The target was large ribosomal subunit protein uL16. Its binding site combined a helix rich in charged residues with neighbouring strands and loops bearing aromatic side chains.

Target sequence: MLMPKRVKYRKQQRGHNRGMAHRGNTVAFGEYGLMAIEATWMTSRQIEAARRAISHHVKRGGKIWIRIFPDKPVTAKPAETRMGSGKGAVDHYVAVIKPGRILFELAGVRPEIAHEALERAAQKLPIKCKIVAREDLEGAA

Starting minibinder, 63 residues: EESEAERMIRMQLKMIKELYPDSPIGQKVKAEYERLKAAGMDPQDIDTALQRLYDRLRDEEEQ

Predicted starting complex, target first:
Amino acid sequence: MLMPKRVKYRKQQRGHNRGMAHRGNTVAFGEYGLMAIEATWMTSRQIEAARRAISHHVKRGGKIWIRIFPDKPVTAKPAETRMGSGKGAVDHYVAVIKPGRILFELAGVRPEIAHEALERAAQKLPIKCKIVAREDLEGAA
Amino acid sequence: EESEAERMIRMQLKMIKELYPDSPIGQKVKAEYERLKAAGMDPQDIDTALQRLYDRLRDEEEQ
């Protein structure tokens, strides 16, 4: 099949926060997980708010795994002001999230409690998420 | 040689320090981590205990 030349392919194309998650895309530790459906840079505040939503709903029950951490530094200086002194000055940290990434996992609670806890966590986040079960639990009908 | 659970704890401690830089919460949670680790507790159970301590300490500061 000959590709038509009408499409100018020499445009600059660079992927940065694109594609699907290749790591941490399955529930590994808990029975249920919260999976991102969209890409985002997720802040420490968002992660903490979601964690607290889970913790408050399960109270003293269950185990919570945090599968993401804000390890990417972000500087505060906007490029519009022509790069003042902001080099090396970290404003905050973000976690780079791709679709399919497991954000949180939960075990040791009833399924209805797990679903409600993870729904509450999703409400604190800037992206759509879905609740998934560990693959071996799906086989246990 | 760091386990995944130990990495999760380390990264969580870093996040707490970012969120509460002027509070002793981060130092208290880190001290409890080292104590429980020295006592031989399973890292996943340590993480659960640290999250509960952290929530209590936050509640105390908000009061």

Binder helix 1 lay across target F29, W65, F69 and S44, while helix 3 faced target I64, E48, R51 and R52. All structures and outcomes here were computed, and none was measured experimentally. Each variant carried two swaps and was compared with the baseline, the best design up to that point.

With L19Y and Q51R, the binder was predicted to bind far worse. In the baseline, L19 on helix 1 rested against target S44, R45 and E48, and Q51 on helix 3 hydrogen-bonded to the backbone of target I64. Larger side chains may have crowded these spots, but the variant could not be placed reliably.

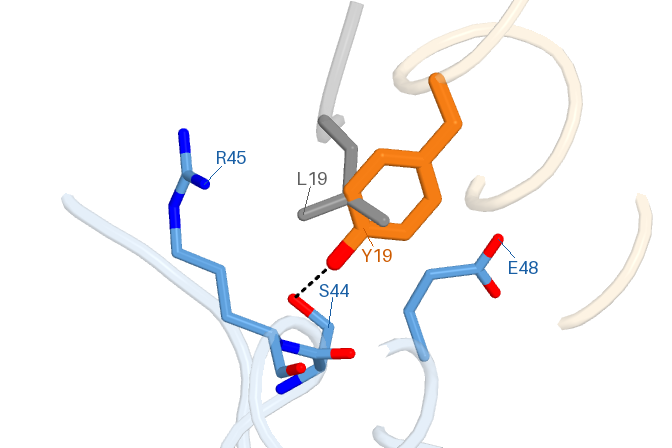
L19Y beside target S44, R45 and E48, with the old side chain gray, the new one orange and target residues blue. Each close-up shows one of several predicted models, with close polar atoms joined by dashes; the text follows the consensus of the predictions, so the two can differ.

The combined effect of G26Y and D47Y was improved predicted binding, and this variant became the baseline. Position 26, in helix 2, made no lasting target contact either way. On helix 3, D47 had grazed target I64, and Y47 grazed both I64 and I66. An unfavourable approach between binder D55 and target E48 also disappeared. Removing a charge near hydrophobic residues may have helped, though neither swap was tested alone.

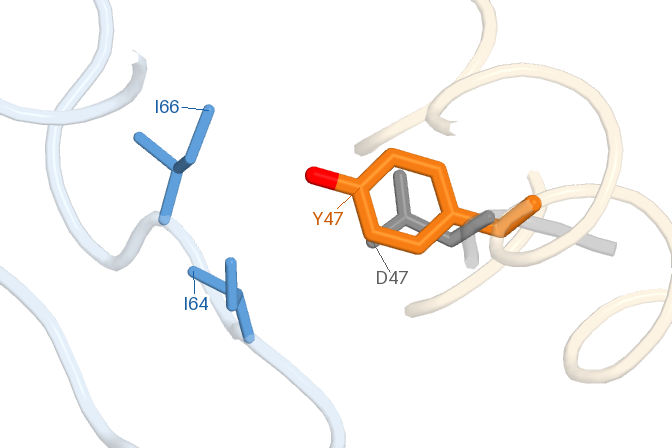
D47Y beside target I64 and I66.

The variant with E4I and E18M, both in helix 1, had far lower predicted affinity. Position 4 still lay against target F29. M18 kept contact with target Y93 but lost the glutamate's hydrogen bonds to target S44 and the Y93 backbone, the likelier source of the decline.

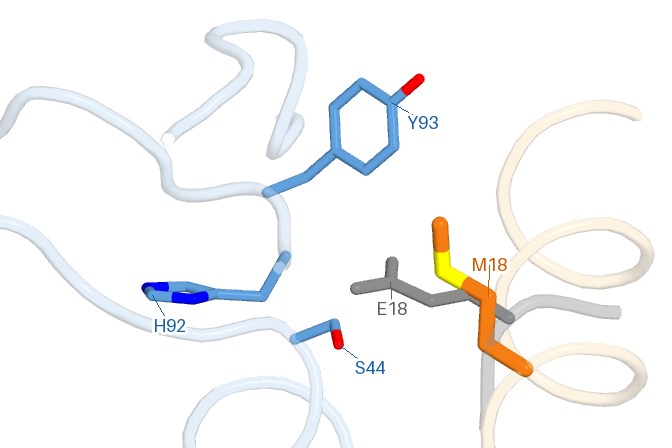
E18M beside target S44, H92 and Y93.

Introducing R7S and D55W sharply lowered modelled binding and left no dependable pose. Binder R7 had only brushed target F69 and D71, whereas D55 had formed salt bridges with target R51 and R52 and a hydrogen bond to target S55. A bulky, neutral tryptophan presumably could not replace that network.

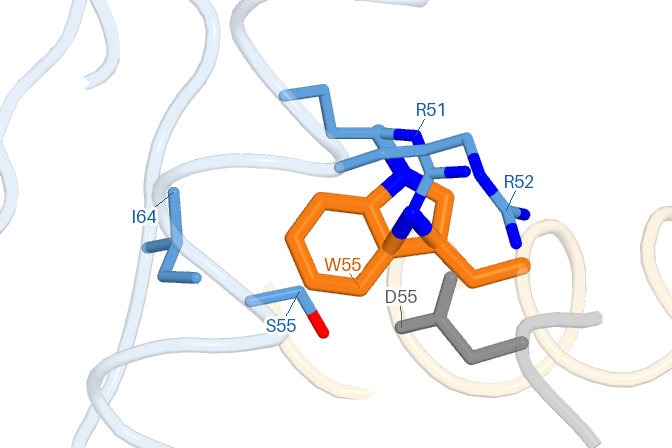
D55W beside target R51, R52, S55 and I64.

Against the baseline, Y20S with Q51R was predicted to make a far poorer binder. Loop position 20 lost a faint contact with target E48. Binder Q51, by now only skimming target R51 and I64, became an arginine pressed against target R51 and I66, suggesting repulsion between the two positive charges.

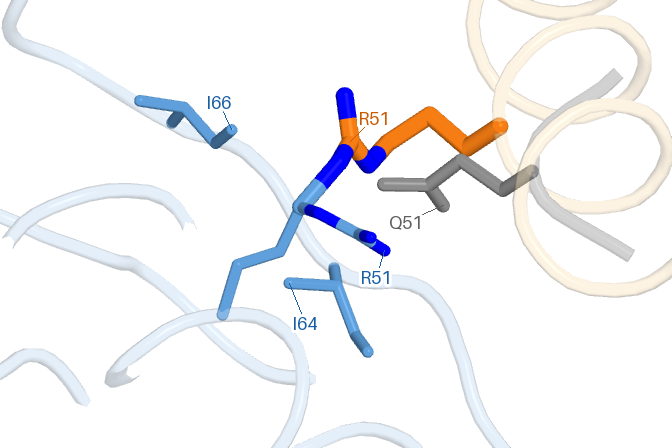
Q51R beside target R51, I64 and I66.

As for Q44D and D55E, predicted binding ended up about the same. Position 44, in helix 3, gave up marginal contacts with target K63 and W65. E55 kept the bonds to target R51 and S55 but not R52, so a longer acid appeared tolerable in this pairing.

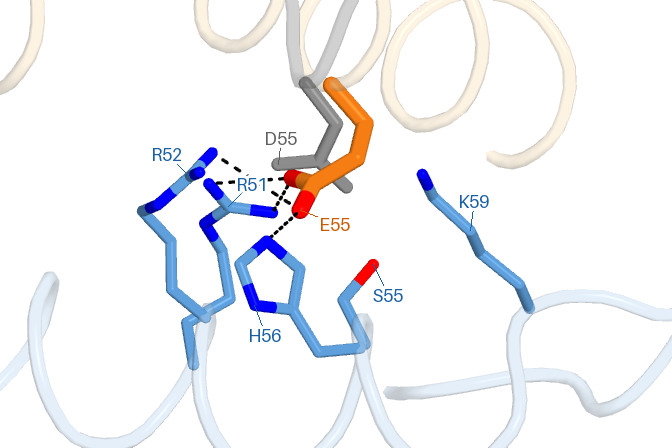
D55E beside target R51, R52, S55, H56 and K59.

Modelled engagement was greatly reduced by L19V and Y47K, and the binder's placement became uncertain. Valine may have been too short to reproduce leucine's packing against target S44, R45 and E48, while lysine would have brought a charge near the hydrophobic target I64 and I66.

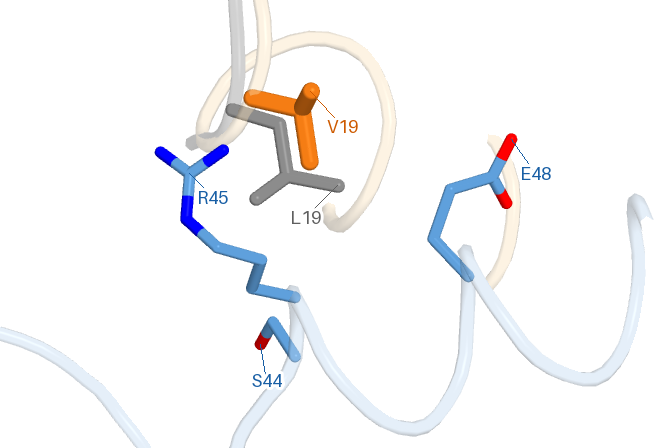
L19V laid onto the baseline pose, beside target S44, R45 and E48.

The variant combining Q12W and D55E had lower predicted affinity. On helix 1, Q12 had grazed target R51, whereas W12 lay against target I66. E55 again lacked the salt bridge to target R52. Since D55E had been tolerated earlier, suspicion fell on the tryptophan, although its new contact did not explain the loss.

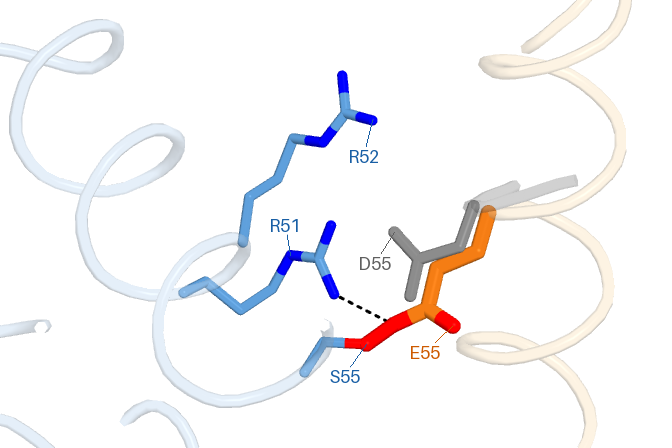
D55E beside target R51, R52 and S55.

Introducing Y47R and Q51Y lowered predicted binding steeply, with no reliable pose. Both original residues had touched the target only lightly, around R51, I64 and I66, so lost contacts explained little. Added positive charge near a basic surface, or added bulk at binder position 51, could have been responsible.

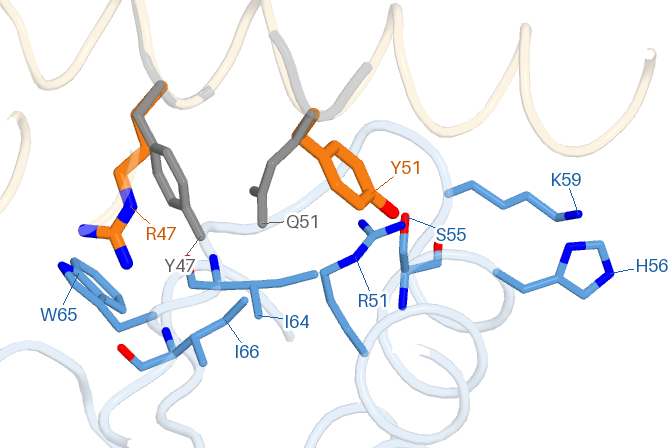
Q51Y and Y47R laid onto the baseline pose, near target R51, S55, I64, W65 and I66.

Relative to the baseline, E18N with D59R gave a poorer predicted binder. The shorter N18 lost the hydrogen bonds to target S44 and Y93. Reversing the charge at position 59, in helix 3, removed a salt bridge to target R52, and binder D55 lost its bridge to the same arginine.

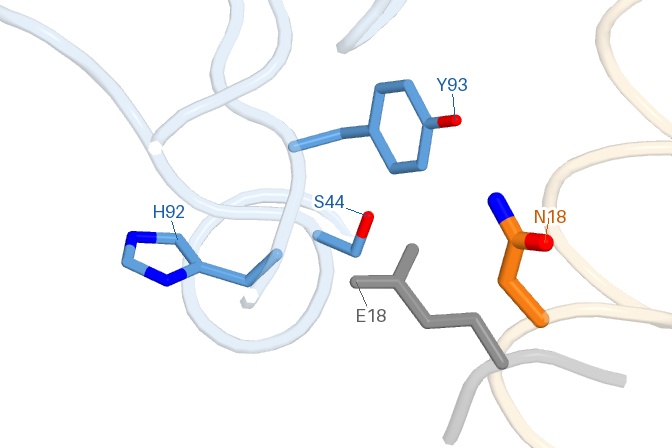
E18N beside target S44, H92 and Y93.

With E18N and D59E, the binder was again expected to bind worse. N18 only brushed target Y93, and although E59 kept its charge, neither it nor binder D55 paired with target R52. Charge reversal was therefore not needed for a decline, but the two positions' contributions remained entangled.

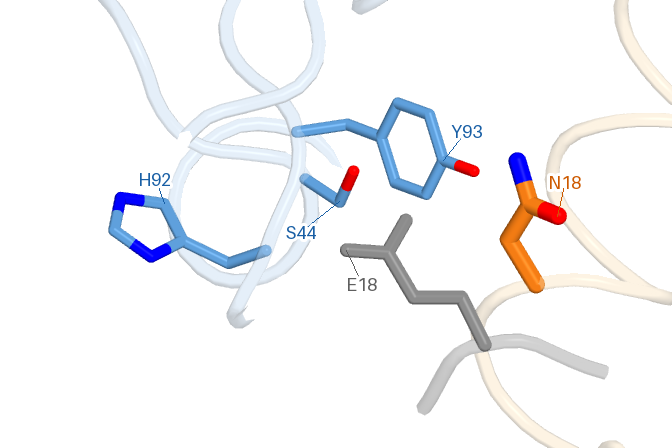
E18N with target S44, H92 and Y93.

The effect of Q44L and R52Y, both in helix 3, was improved modelled binding, and both were carried into a new baseline. L44 exchanged faint contacts with target K63 and W65 for packing against target F29. Binder R52 no longer had a stable partner, whereas Y52 hydrogen-bonded to the backbone of target G62. Either gain could have helped, even as binder M15 lost contact with target E48.

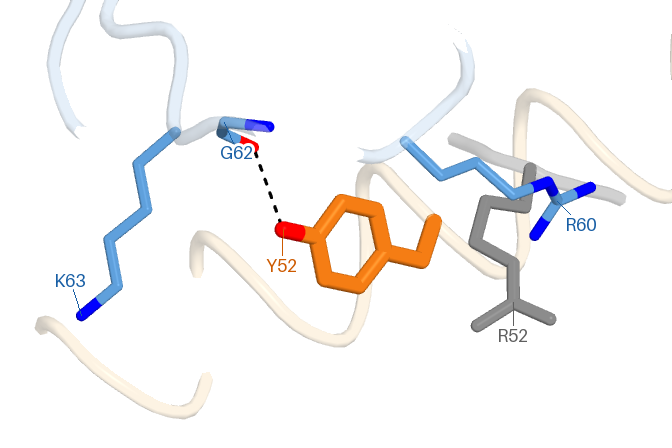
R52Y beside target R60, G62 and K63.

The M8A and Y20N variant had much lower computed affinity. M8, on helix 1, had nestled against target F29 and W65, but alanine scarcely reached target F69, probably leaving the aromatic patch underfilled. Position 20 lost its slight contact with target E48, and binder Y54 lost its hydrogen bond to that glutamate.

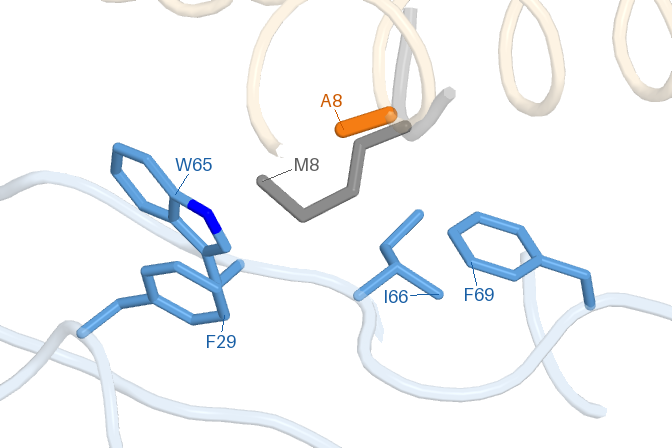
M8A beside target F29, W65, I66 and F69.

Introducing E18G and D55E greatly weakened predicted binding and left the pose unresolved. Glycine had no side chain to bond with target S44 and Y93, and may also have loosened helix 1. The earlier tolerance of D55E pointed towards position 18, without isolating it.

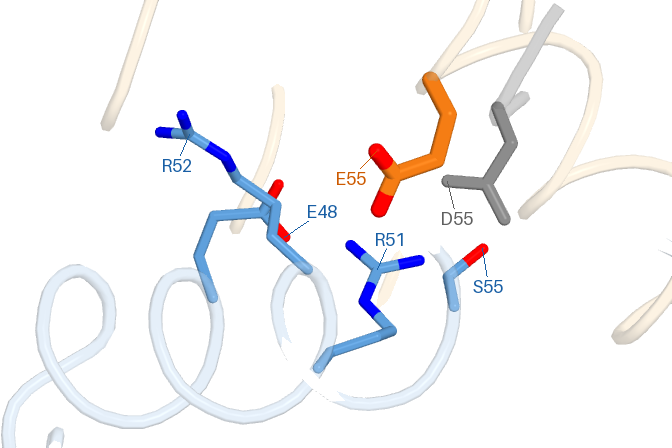
D55E beside target E48, R51, R52 and S55.

Against the baseline, E4D with E18M was predicted to yield a far poorer binder. D4 stayed against target F29. M18 settled on target F69 without the glutamate's hydrogen bonds, and binder M15 lost contact with target S44. Hydrophobic contact again seemed no substitute for polar bonds at position 18.

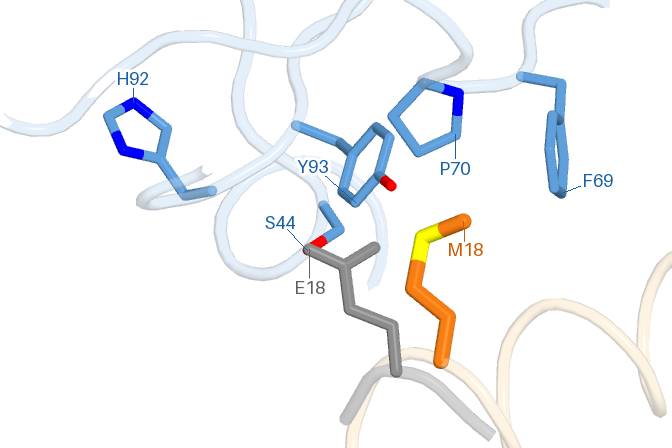
E18M beside target S44, F69, P70, H92 and Y93.

As for E4Q and Y52H, the binder was predicted to bind about as well as before, and the baseline was retained. Q4 still met target F29, and binder M15 regained target E48. H52 merely skimmed target R60 and G62, suggesting that the tyrosine's hydrogen bond was dispensable.

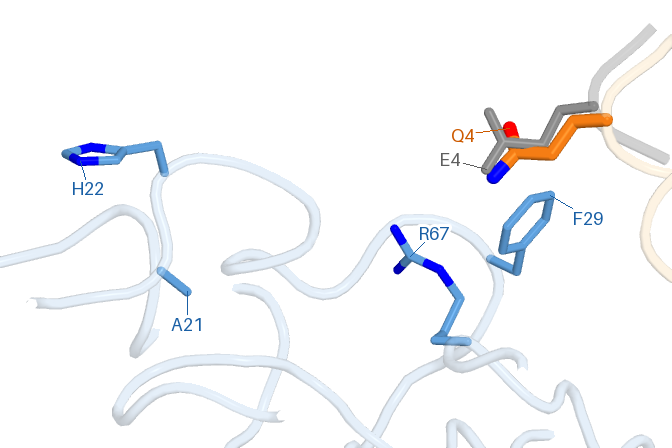
E4Q beside target A21, H22, F29 and R67.

Modelled engagement was much reduced by E4T and Y47M. T4 preserved the contact with target F29. In this baseline, Y47 lay against target W65 and hydrogen-bonded to the backbone of target I66. Methionine kept the packing but had no hydroxyl for the bond, a plausible cause of the loss.

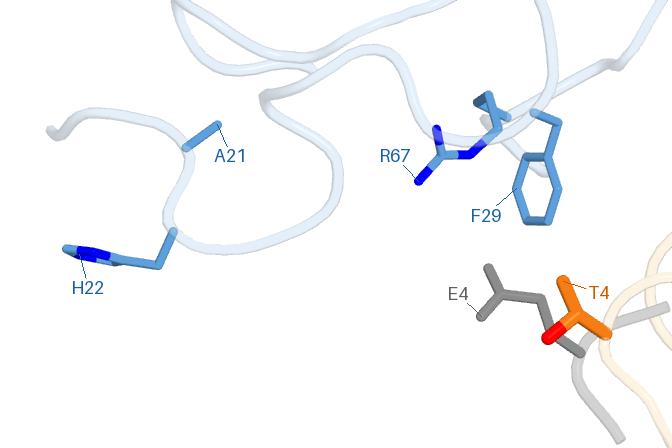
E4T beside target A21, H22, F29 and R67.

The best design overall carried G26Y, Q44L, D47Y and R52Y, and was predicted to bind far better than the start, with a confidently modelled interface.

Final sequence: EESEAERMIRMQLKMIKELYPDSPIYQKVKAEYERLKAAGMDPLDIYTALQYLYDRLRDEEEQ

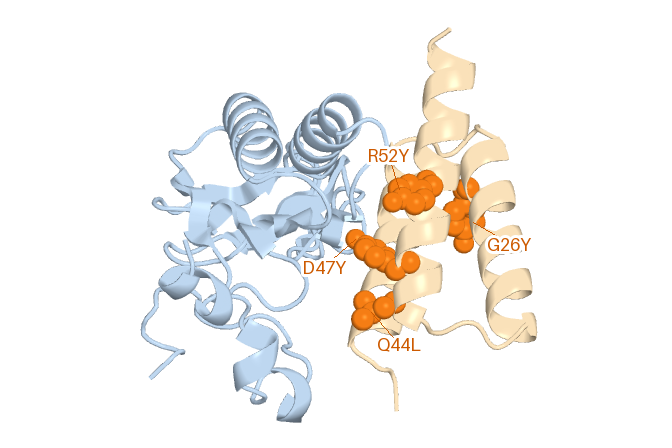
The final complex, with the target pale blue, the binder pale orange and side chains that differ from the start as orange spheres.

Taken together, the predictions favoured a binder that covered the target's aromatic patch and complemented its charged helix, although paired swaps left individual roles as inferences. On helix 1, this meant long hydrophobic side chains at M8, M11 and M15, spanning target F29, W65, F69 and P70, with leucine at 19 and a glutamate at 18 bonding to target S44 and Y93. On helix 3, it meant leucine at 44 against target F29, tyrosine at 47 against target W65 and I66, and a neutral, polar glutamine at 51. Binder acids D55, D59 and E62 engaged target R52, with D55 also reaching target R51, while binder Y54 and R58 held target E48. Binder positions 4 and 52 allowed some latitude. The predictions argued against shrinking M8, replacing E18, L19 or Y47, placing bulky or positive side chains at 51, and giving up the acids that faced the target's arginines.